Designing a minibinder against the tellurite resistance protein TerB

The surface covered by this binder is a mostly helical patch of TerB from a Candidatus Melainabacteria bacterium, where aromatic and aliphatic side chains lie among small polar and charged ones. The binder is a helical protein of 67 residues that meets the patch with its first two helices. All structures and binding effects here are model predictions, and experiments might show something different.

Target sequence, possibly a single domain: MGFFDKLRQSASDAKAALTTKVSQFKNSTFRDAVMGICALVASADGNVSDEEKQAIGSLITSLDALKCFAPADLIAKFNEYCDAISKDKTFGPITVYSIVGKIKGKGEQPDVALQVALAIANADGNFDDKEKARVKEICRTLGVDATTYVS

Starting binder: SSIFDLIMEELARIRRLFREGGPAERREAMRRFRLLMKDMPIIAPDPPREIPREIRRLRRELERAAQ

Residues numbered 88 and above belong to the target, and all lower numbers mentioned belong to the binder. Each variant is made from, and compared with, the best design so far.

1. Problem: What do Ser2Leu and Arg13Glu do to the starting design? Solution: They bring a large predicted loss and are dropped. Ser2, in a loop, only grazes Glu137, while Arg13 in helix 1 forms a salt bridge with Asp88. The variant cannot be placed reliably on the target. Glutamate would plausibly repel Asp88, though the leucine may share the blame.

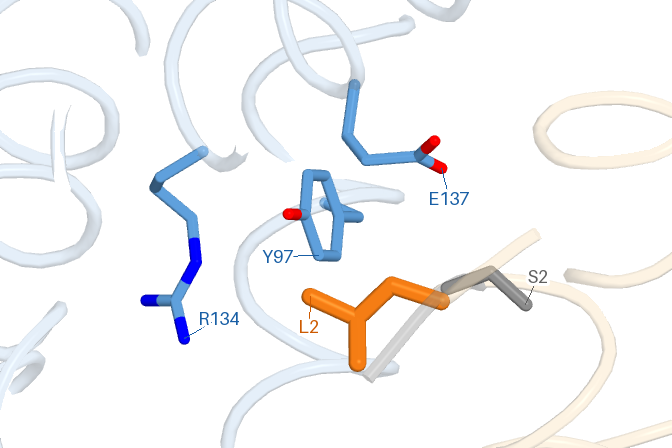
Ser2Leu near target Tyr97, Arg134 and Glu137, with the variant overlaid on the earlier pose, the old side chain gray, the new one orange and target residues blue. Here and below, any dashes link polar atoms that lie close in one sampled model; the text follows the consensus of the predictions, so the two can differ.

2. Problem: How does the binder fare with Glu9Ala and Ile55Ala? Solution: The calculation disfavors the pair, so it is set aside. Glu9 in helix 1 rests against Thr90, and Ile55 in helix 3 has no lasting target contact. With the alanines, the binding position becomes uncertain. Either the lost Thr90 contact or a loosened binder fold could be responsible.

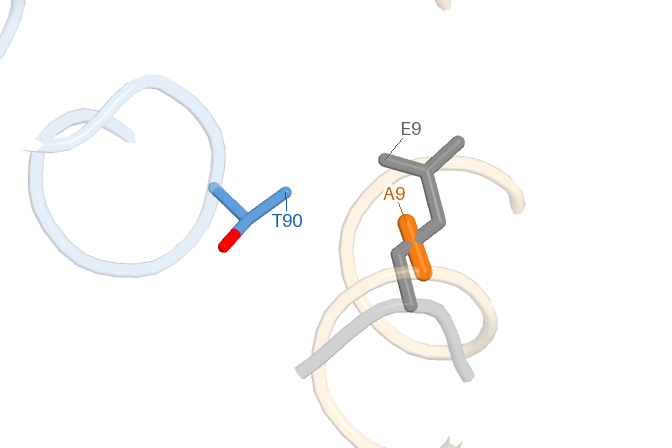
Glu9Ala beside target Thr90.

3. Problem: What follows from Glu10Ala in helix 1? Solution: A large predicted gain makes this the best design so far. Glu10 hydrogen-bonds to Thr90 and lies against Phe91 and Ile94, but its negative charge sits close to Asp88. Alanine touches only Phe91, which Arg13, Ile14 and Arg32 now also reach. Removing the repulsion and making room around the ring probably outweigh the contacts given up, including Arg32 with Asp88, Leu35 with Phe91 and Ile43 with Ile94.

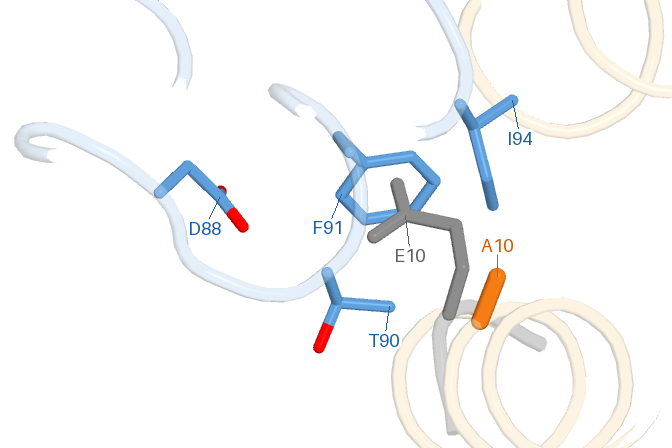
Ala replacing Glu10 among target Asp88, Thr90, Phe91 and Ile94.

4. Problem: What is the effect of Ile42Val with Ile43Lys in helix 2? Solution: By the model, this variant is far less likely to bind, and it is discarded. Ile42 covers Ser98 and Gly101, and Ile43 covers Tyr97 and Ser98. Neither replacement keeps a stable contact. A charged lysine seems a poor substitute for a hydrophobic group against Tyr97, although the swaps are not tested separately.

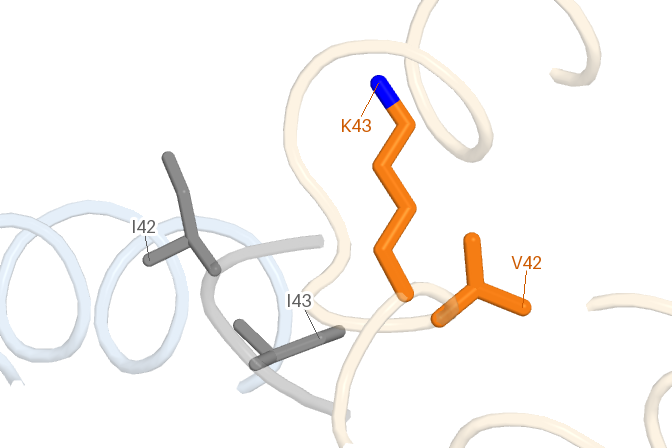
Ile42Val and Ile43Lys, with the old binder overlaid on the new pose and no target residue near enough to draw.

5. Problem: What happens when helix 1 takes Leu6Phe and Ala10Val? Solution: The pair is expected to hurt greatly and is not kept. Leu6 sits against Ile94 and Ala10 against Phe91, but the variant finds no dependable position. Both side chains grow, so either may crowd a close-fitting hydrophobic surface.

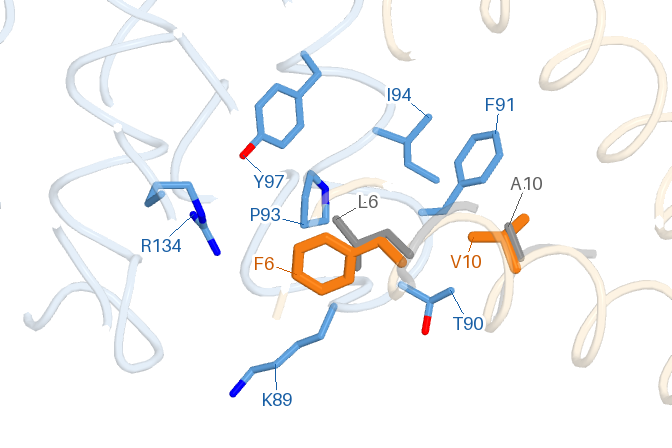
Leu6Phe and Ala10Val, with target residues including Thr90, Phe91, Ile94 and Tyr97.

6. Problem: What does the loop swap Pro45Gly change? Solution: Predicted binding stays about level, and proline is retained. Pro45 just brushes Lys104, whereas glycine makes no persistent contact. That peripheral touch appears to contribute little.

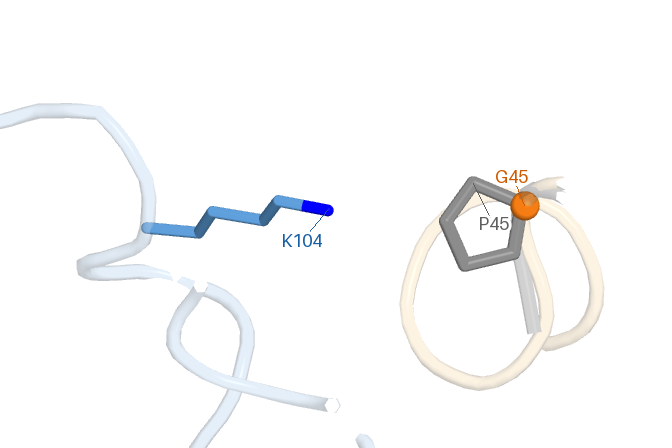
Pro45Gly near target Lys104.

7. Problem: How do Arg13Tyr and Asp39Lys perform together? Solution: They give a predicted loss and are left behind. Arg13 pairs with Asp88, hydrogen-bonds to Thr90 and leans on Thr90 and Phe91, while tyrosine holds none of these contacts. In helix 2, Asp39 touches Ser98, and lysine adds Thr95. Arg32 regains its bridge to Asp88, but this apparently does not offset losing Arg13, any cost of the lysine, or both.

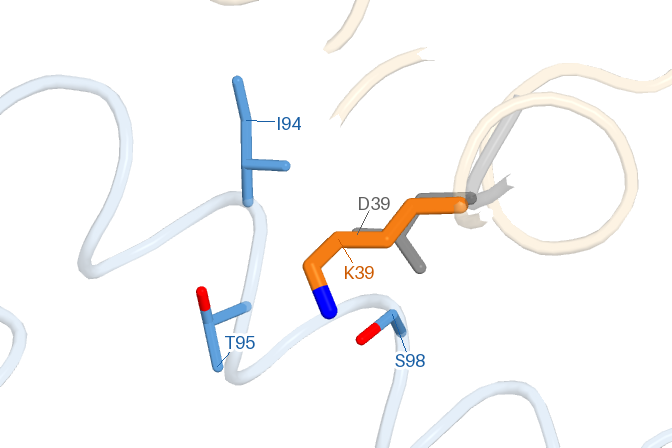
Asp39Lys facing target Ile94, Thr95 and Ser98.

8. Problem: What comes of Arg57Glu in helix 3? Solution: The calculation shows no real preference, so arginine stays. Neither side chain engages the target, which probably explains why reversing the charge matters so little.

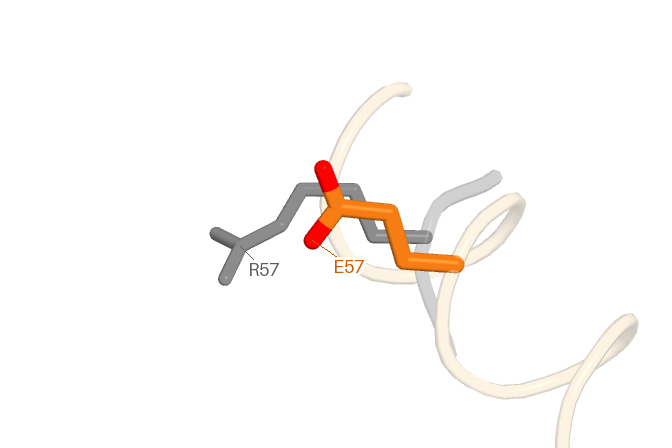
Arg57Glu, with no target residue close enough to show.

9. Problem: How does helix 2 respond to Asp39Glu and Pro41Lys? Solution: The calculation favors this variant, which becomes the best design so far. Asp39 touches only Ser98, but the longer glutamate also reaches Ile94 and Thr95 and hydrogen-bonds to Thr95. Ile42 gains contact with Lys102. Position 41 stays clear of the target in both forms, though replacing a proline may steady the helix, so neither swap can take sole credit.

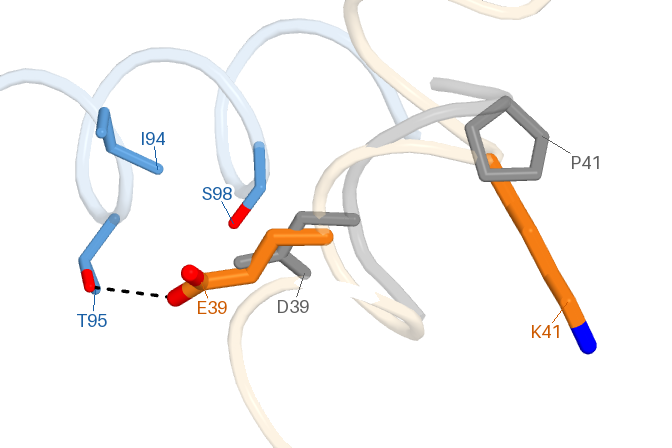
Asp39Glu and Pro41Lys, shown with target Ile94, Thr95 and Ser98.

10. Problem: What results from Glu9Asp with Leu36Met? Solution: The predicted loss is large, and neither swap is carried forward. Aspartate keeps the Thr90 contact and adds a hydrogen bond, and Arg13 also meets Thr90. However, Leu36 in helix 2 sits firmly against Ile94, which methionine hardly reaches. Leu6 loses Tyr97, and Glu39 loses both Ile94 and its hydrogen bond to Thr95. The poorer fit around Ile94 may outweigh the new polar contact.

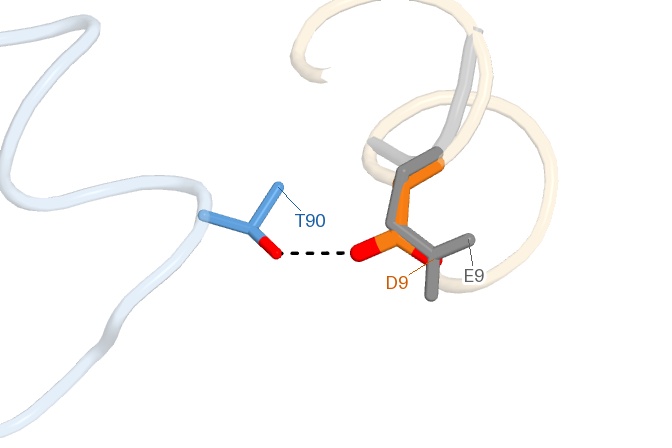
Glu9Asp next to target Thr90.

11. Problem: What do Phe4Ala and Ala10Leu do in helix 1? Solution: They are strongly disfavored by the calculation and are dropped. Phe4 lies against Arg140, a contact alanine cannot keep. Leu10 extends beyond Phe91 to Thr90 and Ile94, and helix 2 gains contacts with Phe91, Ile94 and Ser98. Yet Arg13 and Ile14 leave Phe91, and Leu6 leaves Tyr97. Leucine may wedge helix 1 away, consistent with the result for valine, but both variants include another swap.

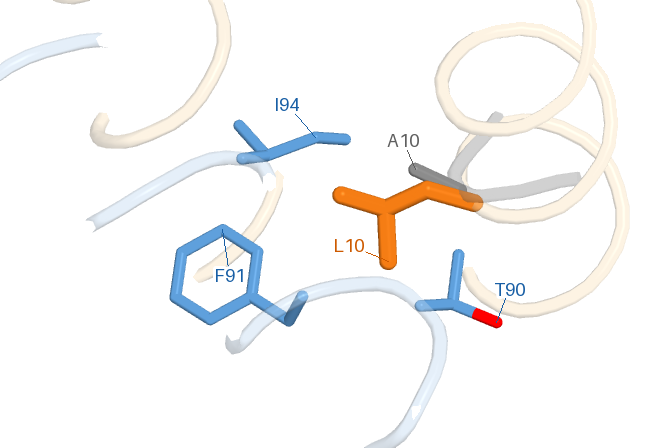
Ala10Leu against target Thr90, Phe91 and Ile94.

12. Problem: How do Ile7Ala and Leu36Ile compare with the residues they replace? Solution: They are expected to hurt, so the originals remain. Position 7 in helix 1 skims Ile94 both before and after, and position 36 stays against Ile94. These unchanged contacts do not explain the result.

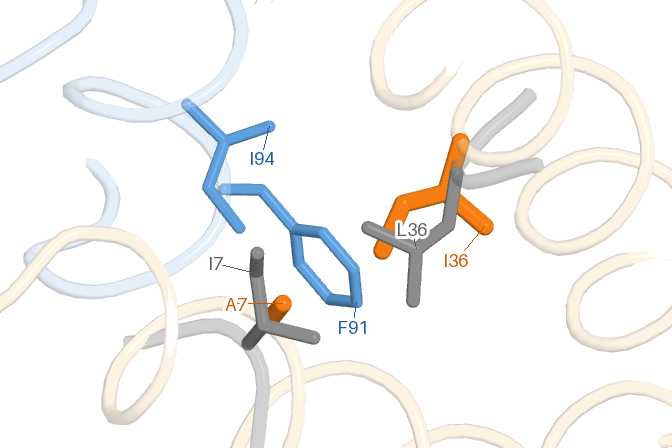
Leu36Ile and Ile7Ala near target Phe91 and Ile94.

13. Problem: What is the outcome of Phe18Leu in helix 1 with Pro52Ser in helix 3? Solution: The variant is more likely to bind, by the model, and is now the best design so far. Neither position has a lasting target contact before or after, so contacts offer no explanation. An effect on the binder's own fold is possible, from either swap.

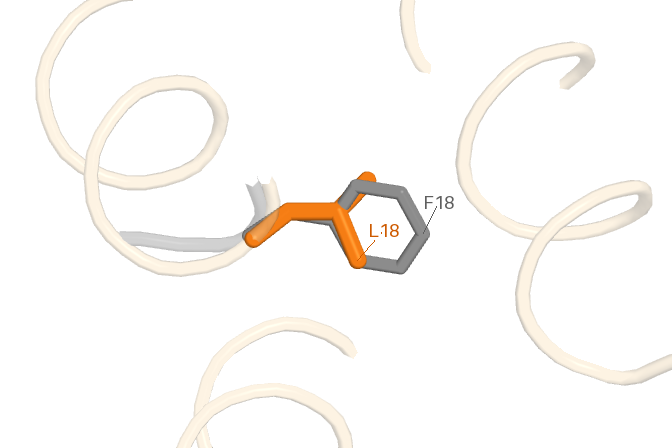
Phe18Leu, with no target residue within drawing range.

14. Problem: What does Glu9Ser do at Thr90? Solution: Predicted binding is essentially unchanged, and glutamate is kept. Glu9 rests on Thr90, while the shorter serine only grazes it. This suggests that neither the charge nor the full contact is needed, and that the earlier losses involving position 9 may owe more to the accompanying swaps.

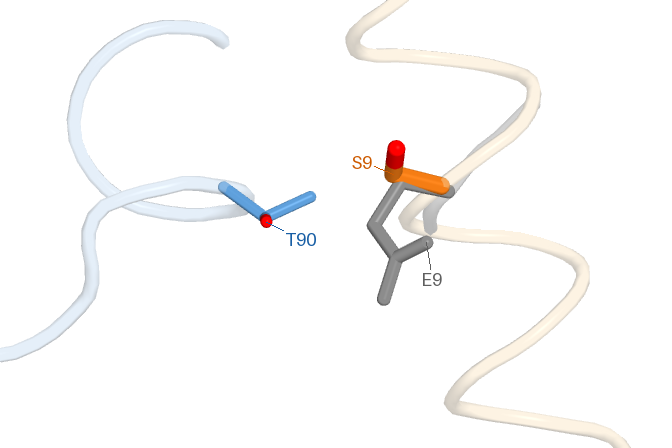
Glu9Ser alongside target Thr90.

15. Problem: What happens with Ile3Val and Ile42Ser? Solution: The calculation rates the pair about even, and it is not adopted. In helix 1, Val3 keeps the Tyr97 contact and the backbone hydrogen bond to Glu137, though it no longer nestles against Glu137. Ser42 still touches Gly101 and Lys102, and trades packing against Ser98 for a hydrogen bond to its backbone. Ile43 regains Ile94. The apparent tolerance at position 42 points toward Ile43Lys as the costlier swap in variant 4.

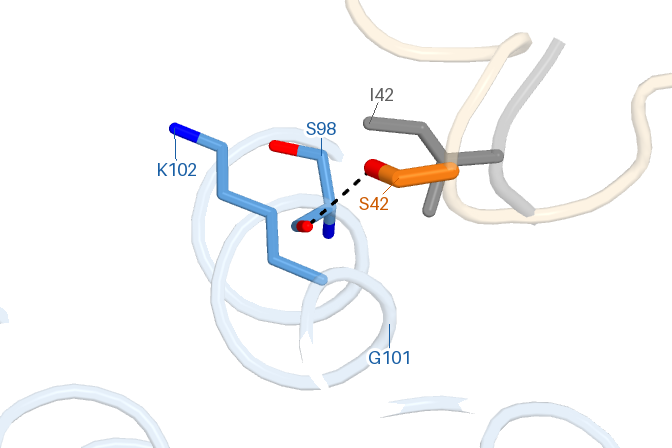
Ile42Ser by target Ser98, Gly101 and Lys102.

16. Problem: What is the effect of Glu39Lys? Solution: It produces a predicted loss, so glutamate stays. Lysine still lies along Ile94, Thr95 and Ser98, and Arg13 picks up Thr90, but the hydrogen bond to Thr95 disappears. Length alone therefore seems insufficient, and the carboxylate, which can accept that bond, probably matters.

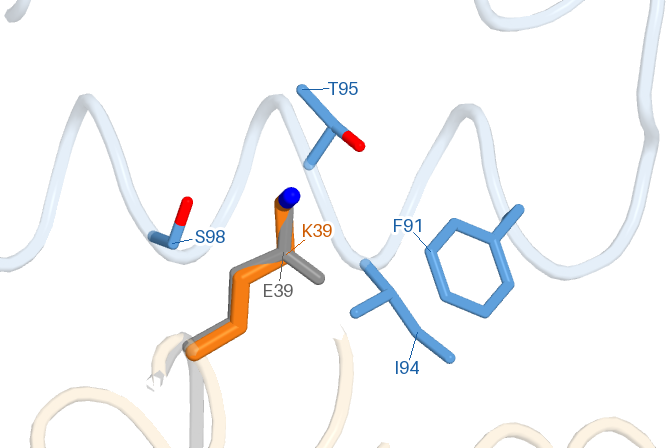
Glu39Lys with target Phe91, Ile94, Thr95 and Ser98.

The best design overall is variant 13, which carries Glu10Ala, Phe18Leu, Asp39Glu, Pro41Lys and Pro52Ser. It shows a large predicted gain over the start, and its interface is modelled with confidence.

Final binder: SSIFDLIMEALARIRRLLREGGPAERREAMRRFRLLMKEMKIIAPDPPREISREIRRLRRELERAAQ

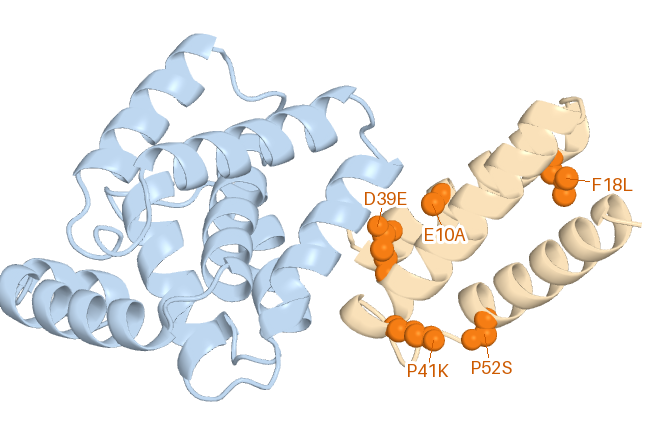
The whole final complex, with the target pale blue, the binder pale orange and side chains that differ from the start as orange spheres.

For this target, the predictions favor a close hydrophobic fit over Phe91, Ile94 and Tyr97, supported by well-placed polar contacts. Binder position 10 does best with a small, uncharged alanine, leaving room for Arg13, Ile14 and Arg32 around Phe91. Leu6 and Leu36 cover Ile94, while Ile3, Leu6 and Ile43 cover Tyr97, and the backbone at position 3 bonds to Glu137. The favored polar partners are arginine at 13 for Asp88 and glutamate at 39 for Thr95. Positions 9, 42, 45 and 57 appear more forgiving.

The predictions argue against acidic side chains near Asp88 and against lysine at 39. Less certainly, because the swaps come in pairs, they also disfavor extra bulk at 6 or 10, a charge at 43, and replacing Leu36 or Arg13.